Interviewer: The target is UDP-2,3-diacylglucosamine hydrolase from Gammaproteobacteria: MATLFIADLHLCVEEPAITAGFLRFLAGEARKADALYILGDLFEAWIGDDDPNPLHRQMAAAIKAVSDSGVPCYFIHGNRDFLLGKRFARESGMTLLPEEKVLELYGRRVLIMHGDTLCTDDAGYQAFRAKVHKPWLQMLFLALPLFVRKRIAARMRANSKEANSSKSLAIMDVNQNAGSQCDGKNIRCNG

The starting minibinder is: MIVVEINPNGVVVSSDNSEVTVEFDDKDDELDLDVTLSDDDGDFTVRLRYDKKKGLLFLEISA

Designer: Every structure and binding outcome here is computed rather than measured.

Interviewer: The first candidate changes the binder's D to V at position 43 and E to R at position 60. The start has no reliable pose to give either a contact. Is the binder predicted to stick better?

Designer: Yes, and this becomes the working design. R60 rests against target M113 and G115, while V43 has no lasting contact. Removing negative charge may help near target D116, but neither change can be credited alone.

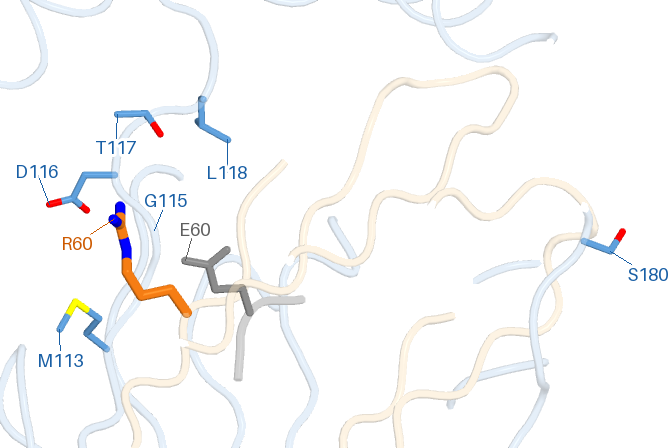
E to R at position 60, with the old side chain gray, the new one orange, and target residues including M113, G115 and D116 blue. Dashes in these pictures mark polar contacts in a single prediction; the text follows the consensus of the predictions, so the two can differ.

Interviewer: Next is V to L at position 13, a strand residue with no regular target contact. Is this predicted to be the better binder?

Designer: No, it is comparable, so V13 stays. Leucine finds no partner either. The pose moves and some packing goes, including binder L59 against target I112, with little net effect.

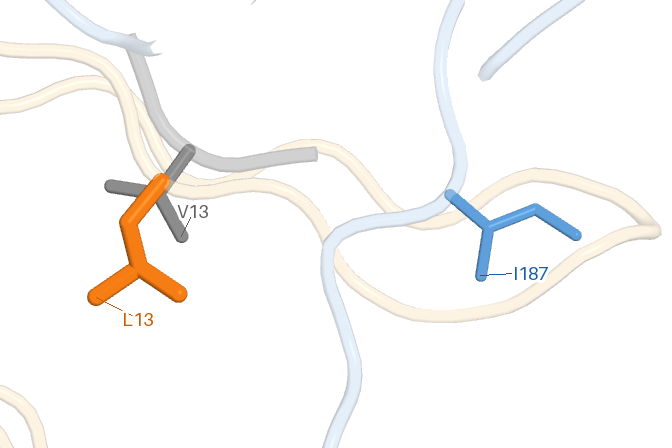
V to L at position 13, with target I187.

Interviewer: Binder loop residue N7 touches target A2 and has a backbone hydrogen bond to R108. How does N to L at position 7 affect the predicted favourability of binding?

Designer: It falls steeply, leaving no reliable pose, so N7 stays. Asparagine can hydrogen-bond and adopt turn shapes that leucine disfavours, so the loop may depend on it.

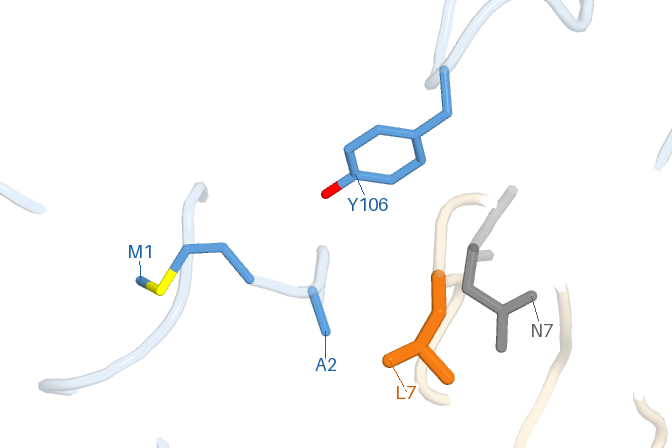
N to L at position 7, with target M1, A2 and Y106.

Interviewer: Now take N to V at position 7, N to Y at position 9 and L to V at position 59. Besides N7's contacts, N9 grazes target R108, and L59 lies against F5 and I112 and pairs its backbone with L111. Is predicted affinity enhanced?

Designer: No, it is greatly diminished, again without a trustworthy pose, and nothing is kept. Losing N7 could suffice, though a shorter side chain at 59 might also weaken hydrophobic packing.

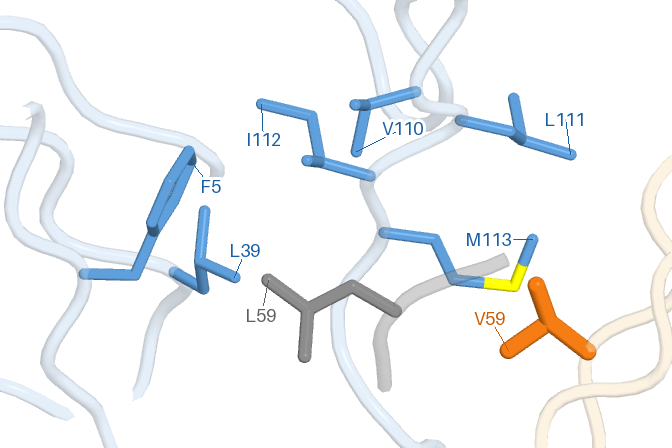
L to V at position 59, laid onto the earlier pose, with target F5, L111 and I112.

Interviewer: Binder F44, on a strand, sits against target D8. With F to Y at position 44, would the modelled complex be more or less stable?

Designer: More stable, and Y44 joins the working design. The pose shifts and tyrosine only brushes D8. Its hydroxyl may suit polar surroundings, but the contacts don't explain the gain.

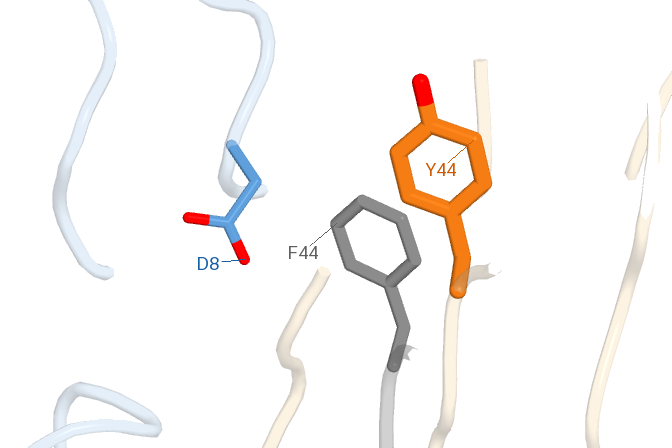
F to Y at position 44, with target D8.

Interviewer: Consider I to V at position 6 with R to E at position 60. I6 pairs its backbone with target T3 and contacts F5, L105, Y106 and V110, while R60 touches G115. Should this stick better in the model?

Designer: No, much worse, so both are dropped. In a shifted pose, V6 trades target V110 for M172, E60 has no steady partner, and binder K54 and L56 let go of target R109. A smaller hydrophobe and a restored negative charge could each contribute.

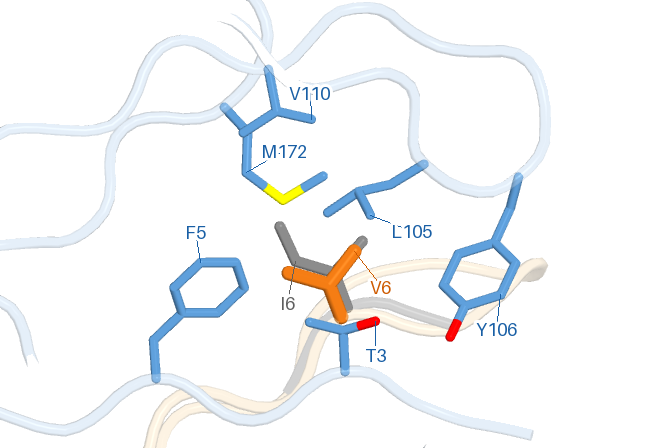
I to V at position 6, with target T3, F5, L105, Y106, V110 and M172.

Interviewer: Binder T45 is a strand residue without a consistent target contact. Is T to I at position 45 predicted to give the better binder?

Designer: Yes, and it is carried forward. Isoleucine makes no steady contact either, and binder A63 loses a backbone hydrogen bond to target D8. Any benefit is probably indirect, perhaps a firmer strand.

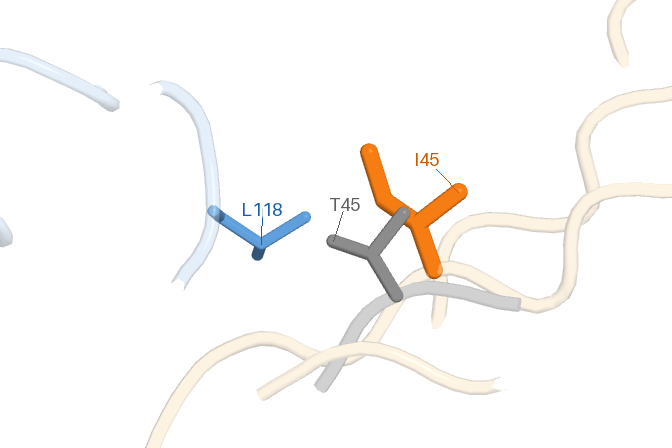
T to I at position 45, with target L118.

Interviewer: Binder S62, in the last strand, skims target D8 and G115. What does S to R at position 62 do to the computed favourability of binding?

Designer: It goes down, so serine stays. Arginine also reaches target D116 and T117, but only lightly and without a salt bridge. The pose shifts and binder F58 leaves target M113, which may outweigh those touches.

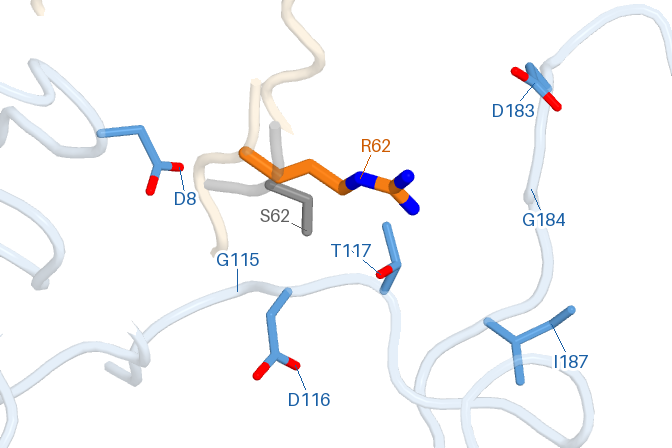
S to R at position 62, with target D8, G115, D116 and T117.

Interviewer: Another candidate combines T to P at position 36, S to R at position 62 and A to Q at position 63. T36 has no regular partner, S62 skims target D8 and G115, and A63 rests on D8. Is predicted affinity enhanced?

Designer: Yes, and all three enter the working design. P36 meets target A178, R62 brushes D8, G115 and D116, and Q63 grazes D8, H10, C119 and I171. In the shifted pose, binder E19, T21 and E23 pair their backbones with target N190, R188 and N186. That strand pairing may explain the gain. Since R62 alone hurt, its companions or the combination seem responsible.

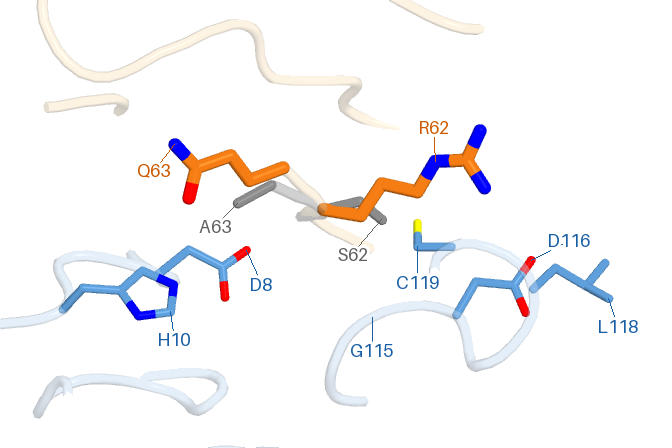
A to Q at position 63 and S to R at position 62, with target D8, H10, G115 and D116.

Interviewer: What about L to V at position 56, R to P at position 60 and R to Y at position 62? L56 contacts target V102 and R109. R60 lies on M113 and G115 and forms a salt bridge with D116, which R62 brushes. Is the modelled complex more or less stable?

Designer: Far less stable, so none is kept. V56 now meets target L111, P60 meets L118 and Y62 meets D173. The salt bridge is gone, as is binder E23's pairing with target N186. Proline lacks a backbone NH and may distort the strand, though it is not tested alone.

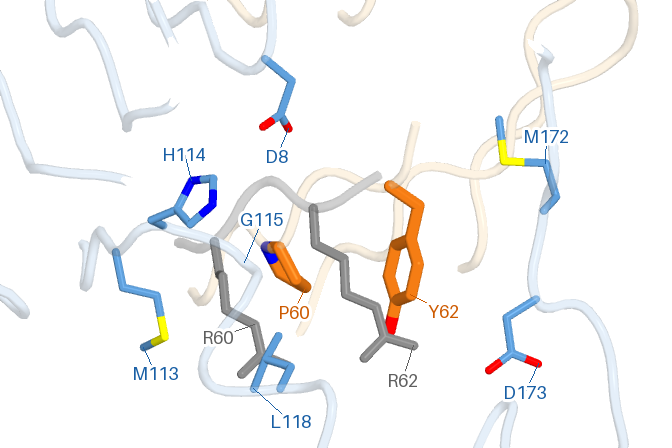
R to Y at position 62 and R to P at position 60, with target M113, G115, L118 and D173.

Interviewer: Binder loop residue N9 now has no steady contact. Is N to D at position 9 expected to make it stick better?

Designer: No, predicted binding stays roughly level, and N9 remains. Aspartate is similar in size and also has no partner, so its charge probably matters little.

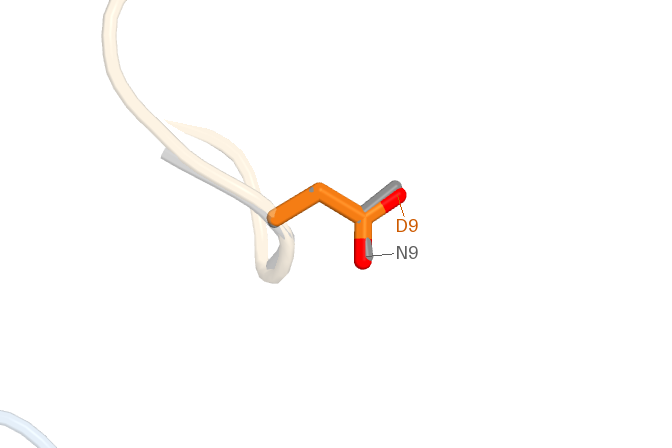
N to D at position 9, with no target residue close enough to draw.

Interviewer: Next come L to Q at position 33, V to N at position 43 and Q to K at position 63. L33 contacts target I187, V43 contacts N175, and Q63 grazes D8 and its neighbours. Is this predicted to be the better binder?

Designer: No, it is comparable and not adopted. K63 settles against target D8, but Q33 and N43 lose their partners, and the pairing with target N186, R188 and N190 disappears. Lysine beside an acid might compensate, or that pairing may be less important than it looked.

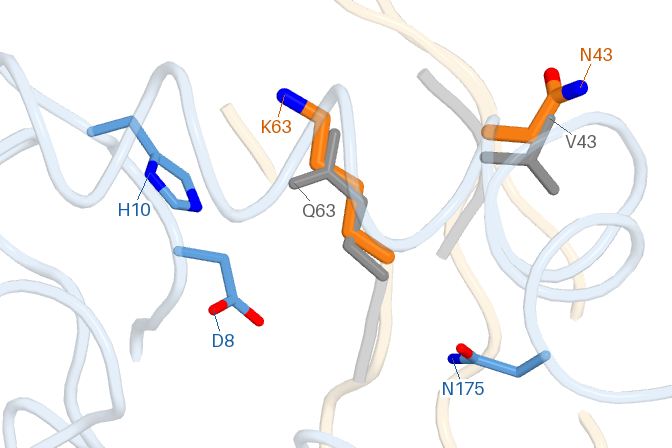
Q to K at position 63 and V to N at position 43, with target D8, H10 and N175.

Interviewer: Binder loop residue P8 rests on target M1 and Y106. How does P to K at position 8 affect the predicted favourability of binding?

Designer: It is essentially unaffected, and proline stays. Lysine only brushes Y106, suggesting that this packing contributes little.

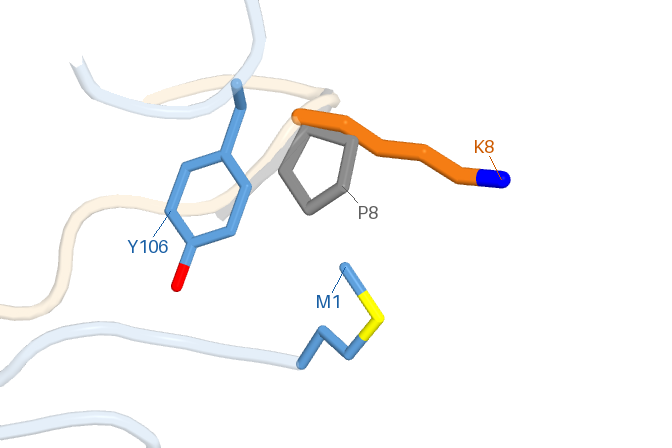
P to K at position 8, with target M1 and Y106.

Interviewer: Take V to D at position 22, L to E at position 57 and R to M at position 62. V22 grazes target N186 and I187. L57 lies against V110 and pairs its backbone with R109 and L111. R62 brushes D8, G115 and D116. Is predicted affinity enhanced?

Designer: No, sharply diminished, and all are discarded. The pose moves, leaving D22 without a partner, E57 on target M113 and M62 on L118. Position 57's backbone pairing goes, along with that to target R188 and N190. Putting acids in place of hydrophobic strand residues is a plausible cause.

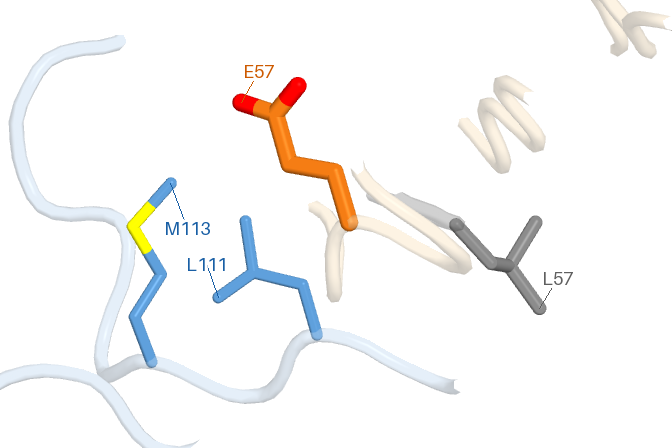
L to E at position 57, with the old binder laid onto the new pose beside target L111 and M113.

Interviewer: Binder strand residue S14 has no lasting contact. With S to Y at position 14, is the modelled complex more or less stable?

Designer: About equally stable, so serine stays. Tyrosine grazes target L4 and E29. Binder V3 gains target L4 and binder E5 no longer sits near the like-charged E29, but binder V43 leaves target N175. These effects may cancel.

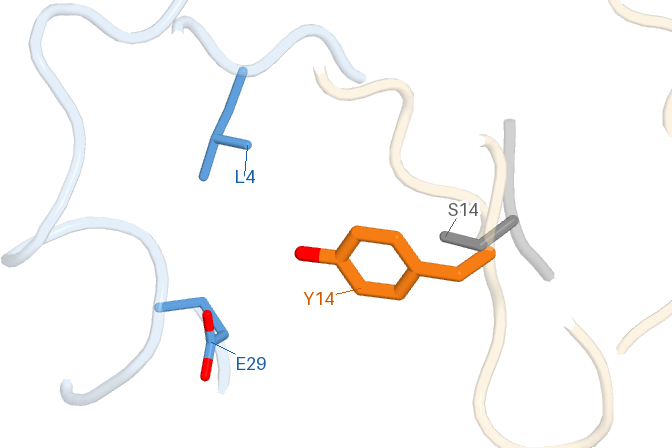
S to Y at position 14, with target L4 and E29.

Interviewer: Now combine S to Y at position 14, G to E at position 55 and F to G at position 58. S14 has no partner, G55 skims target R109, and F58 lies on L111 and M113. Is the binder predicted to stick better?

Designer: Yes, and this becomes the working design. Y14 again grazes target L4 and E29, while E55 only brushes R109 and G58 only brushes L111. Binder L56 trades target V102 for V110, and binder E23 gains a hydrogen bond to target N186. Y14 alone made little difference, so the other changes probably matter. Less bulk at 58 may let the strand settle, and E55 may complement R109's charge.

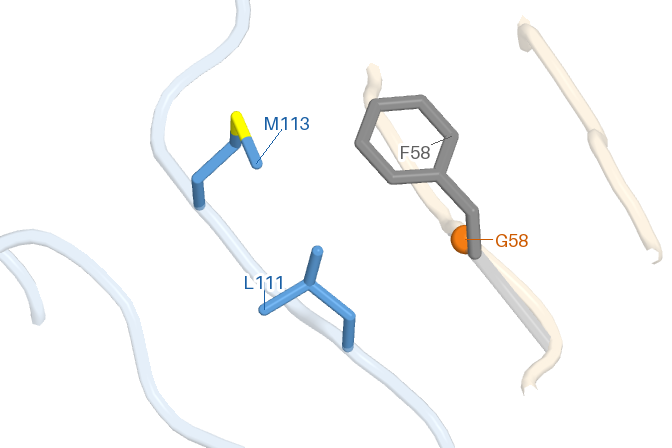
F to G at position 58, with target L111 and M113.

Interviewer: Consider E to D at position 23 with E to F at position 55. E23 hydrogen-bonds to target N186 and forms a salt bridge with R188, while E55 brushes R109. Is this predicted to be the better binder?

Designer: No, it is far worse and is set aside. D23 keeps the backbone pairing and salt bridge but loses the additional bond to N186. F55 pairs with target R109 and L111 and lies on V110, the role L57 had, while binder K54 and L56 lose R109. The strand may have slipped out of register, though the changes can't be separated.

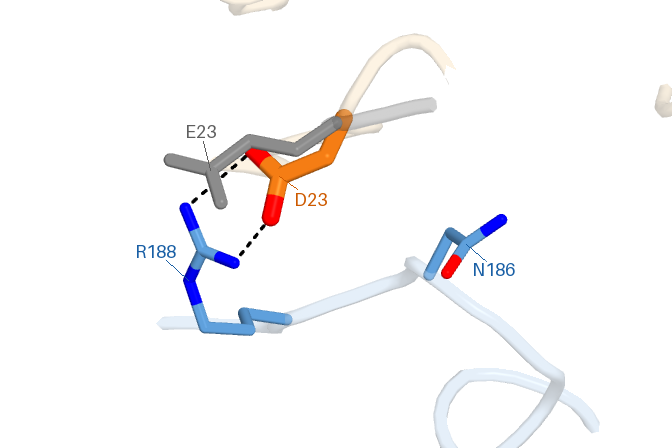
E to D at position 23, with target N186 and R188.

Interviewer: Which design comes out best overall?

Designer: The working design that gained Y14, E55 and G58. It has a confident modelled interface and is predicted to bind far better than the start: MIVVEINPNGVVVYSDNSEVTVEFDDKDDELDLDVPLSDDDGVYIVRLRYDKKKELLGLRIRQ

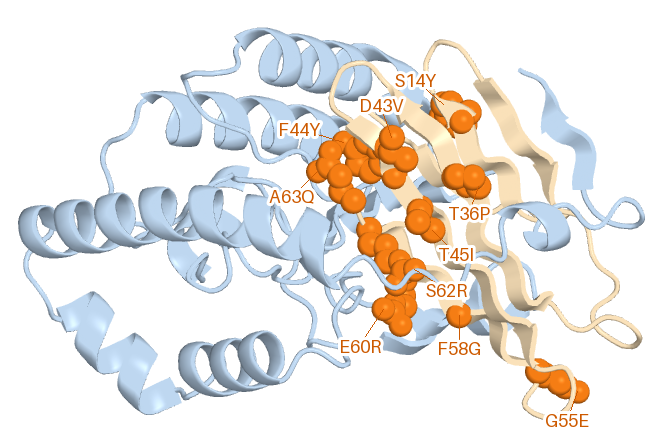
The final complex, with the target pale blue, the binder pale orange, and side chains that differ from the start as orange spheres.

Interviewer: What does this target want from a binder?

Designer: The predictions favor strands that pair with the target's backbone, supported by hydrophobic side chains. Binder V4 and I6 pair with target F5 and T3, while L57, L59 and I61 pair with R109, L111 and G115. Aliphatic residues at 6, 56, 57, 59 and 61 cover target residues such as F5, L39, V110 and I112. Binder 19, 21 and 23 pair with target N190, R188 and N186, although one candidate loses this at little predicted cost.

Around that core, the predictions favor asparagine at 7, tyrosine at 44 and isoleucine at 45, each supported by a single change. Arginine at 60, glutamate at 55 and glycine at 58 are supported only in combinations. Binder acids E23, D26 and D29 complement target R188, R108 and K185, and positions 8, 9, 13 and 14 tolerate the substitutions tried.

The predictions argue against a hydrophobe at 7 and, less certainly, against shortening the core side chains, acids at 22, 57 or 60, proline at 60 and phenylalanine at 55.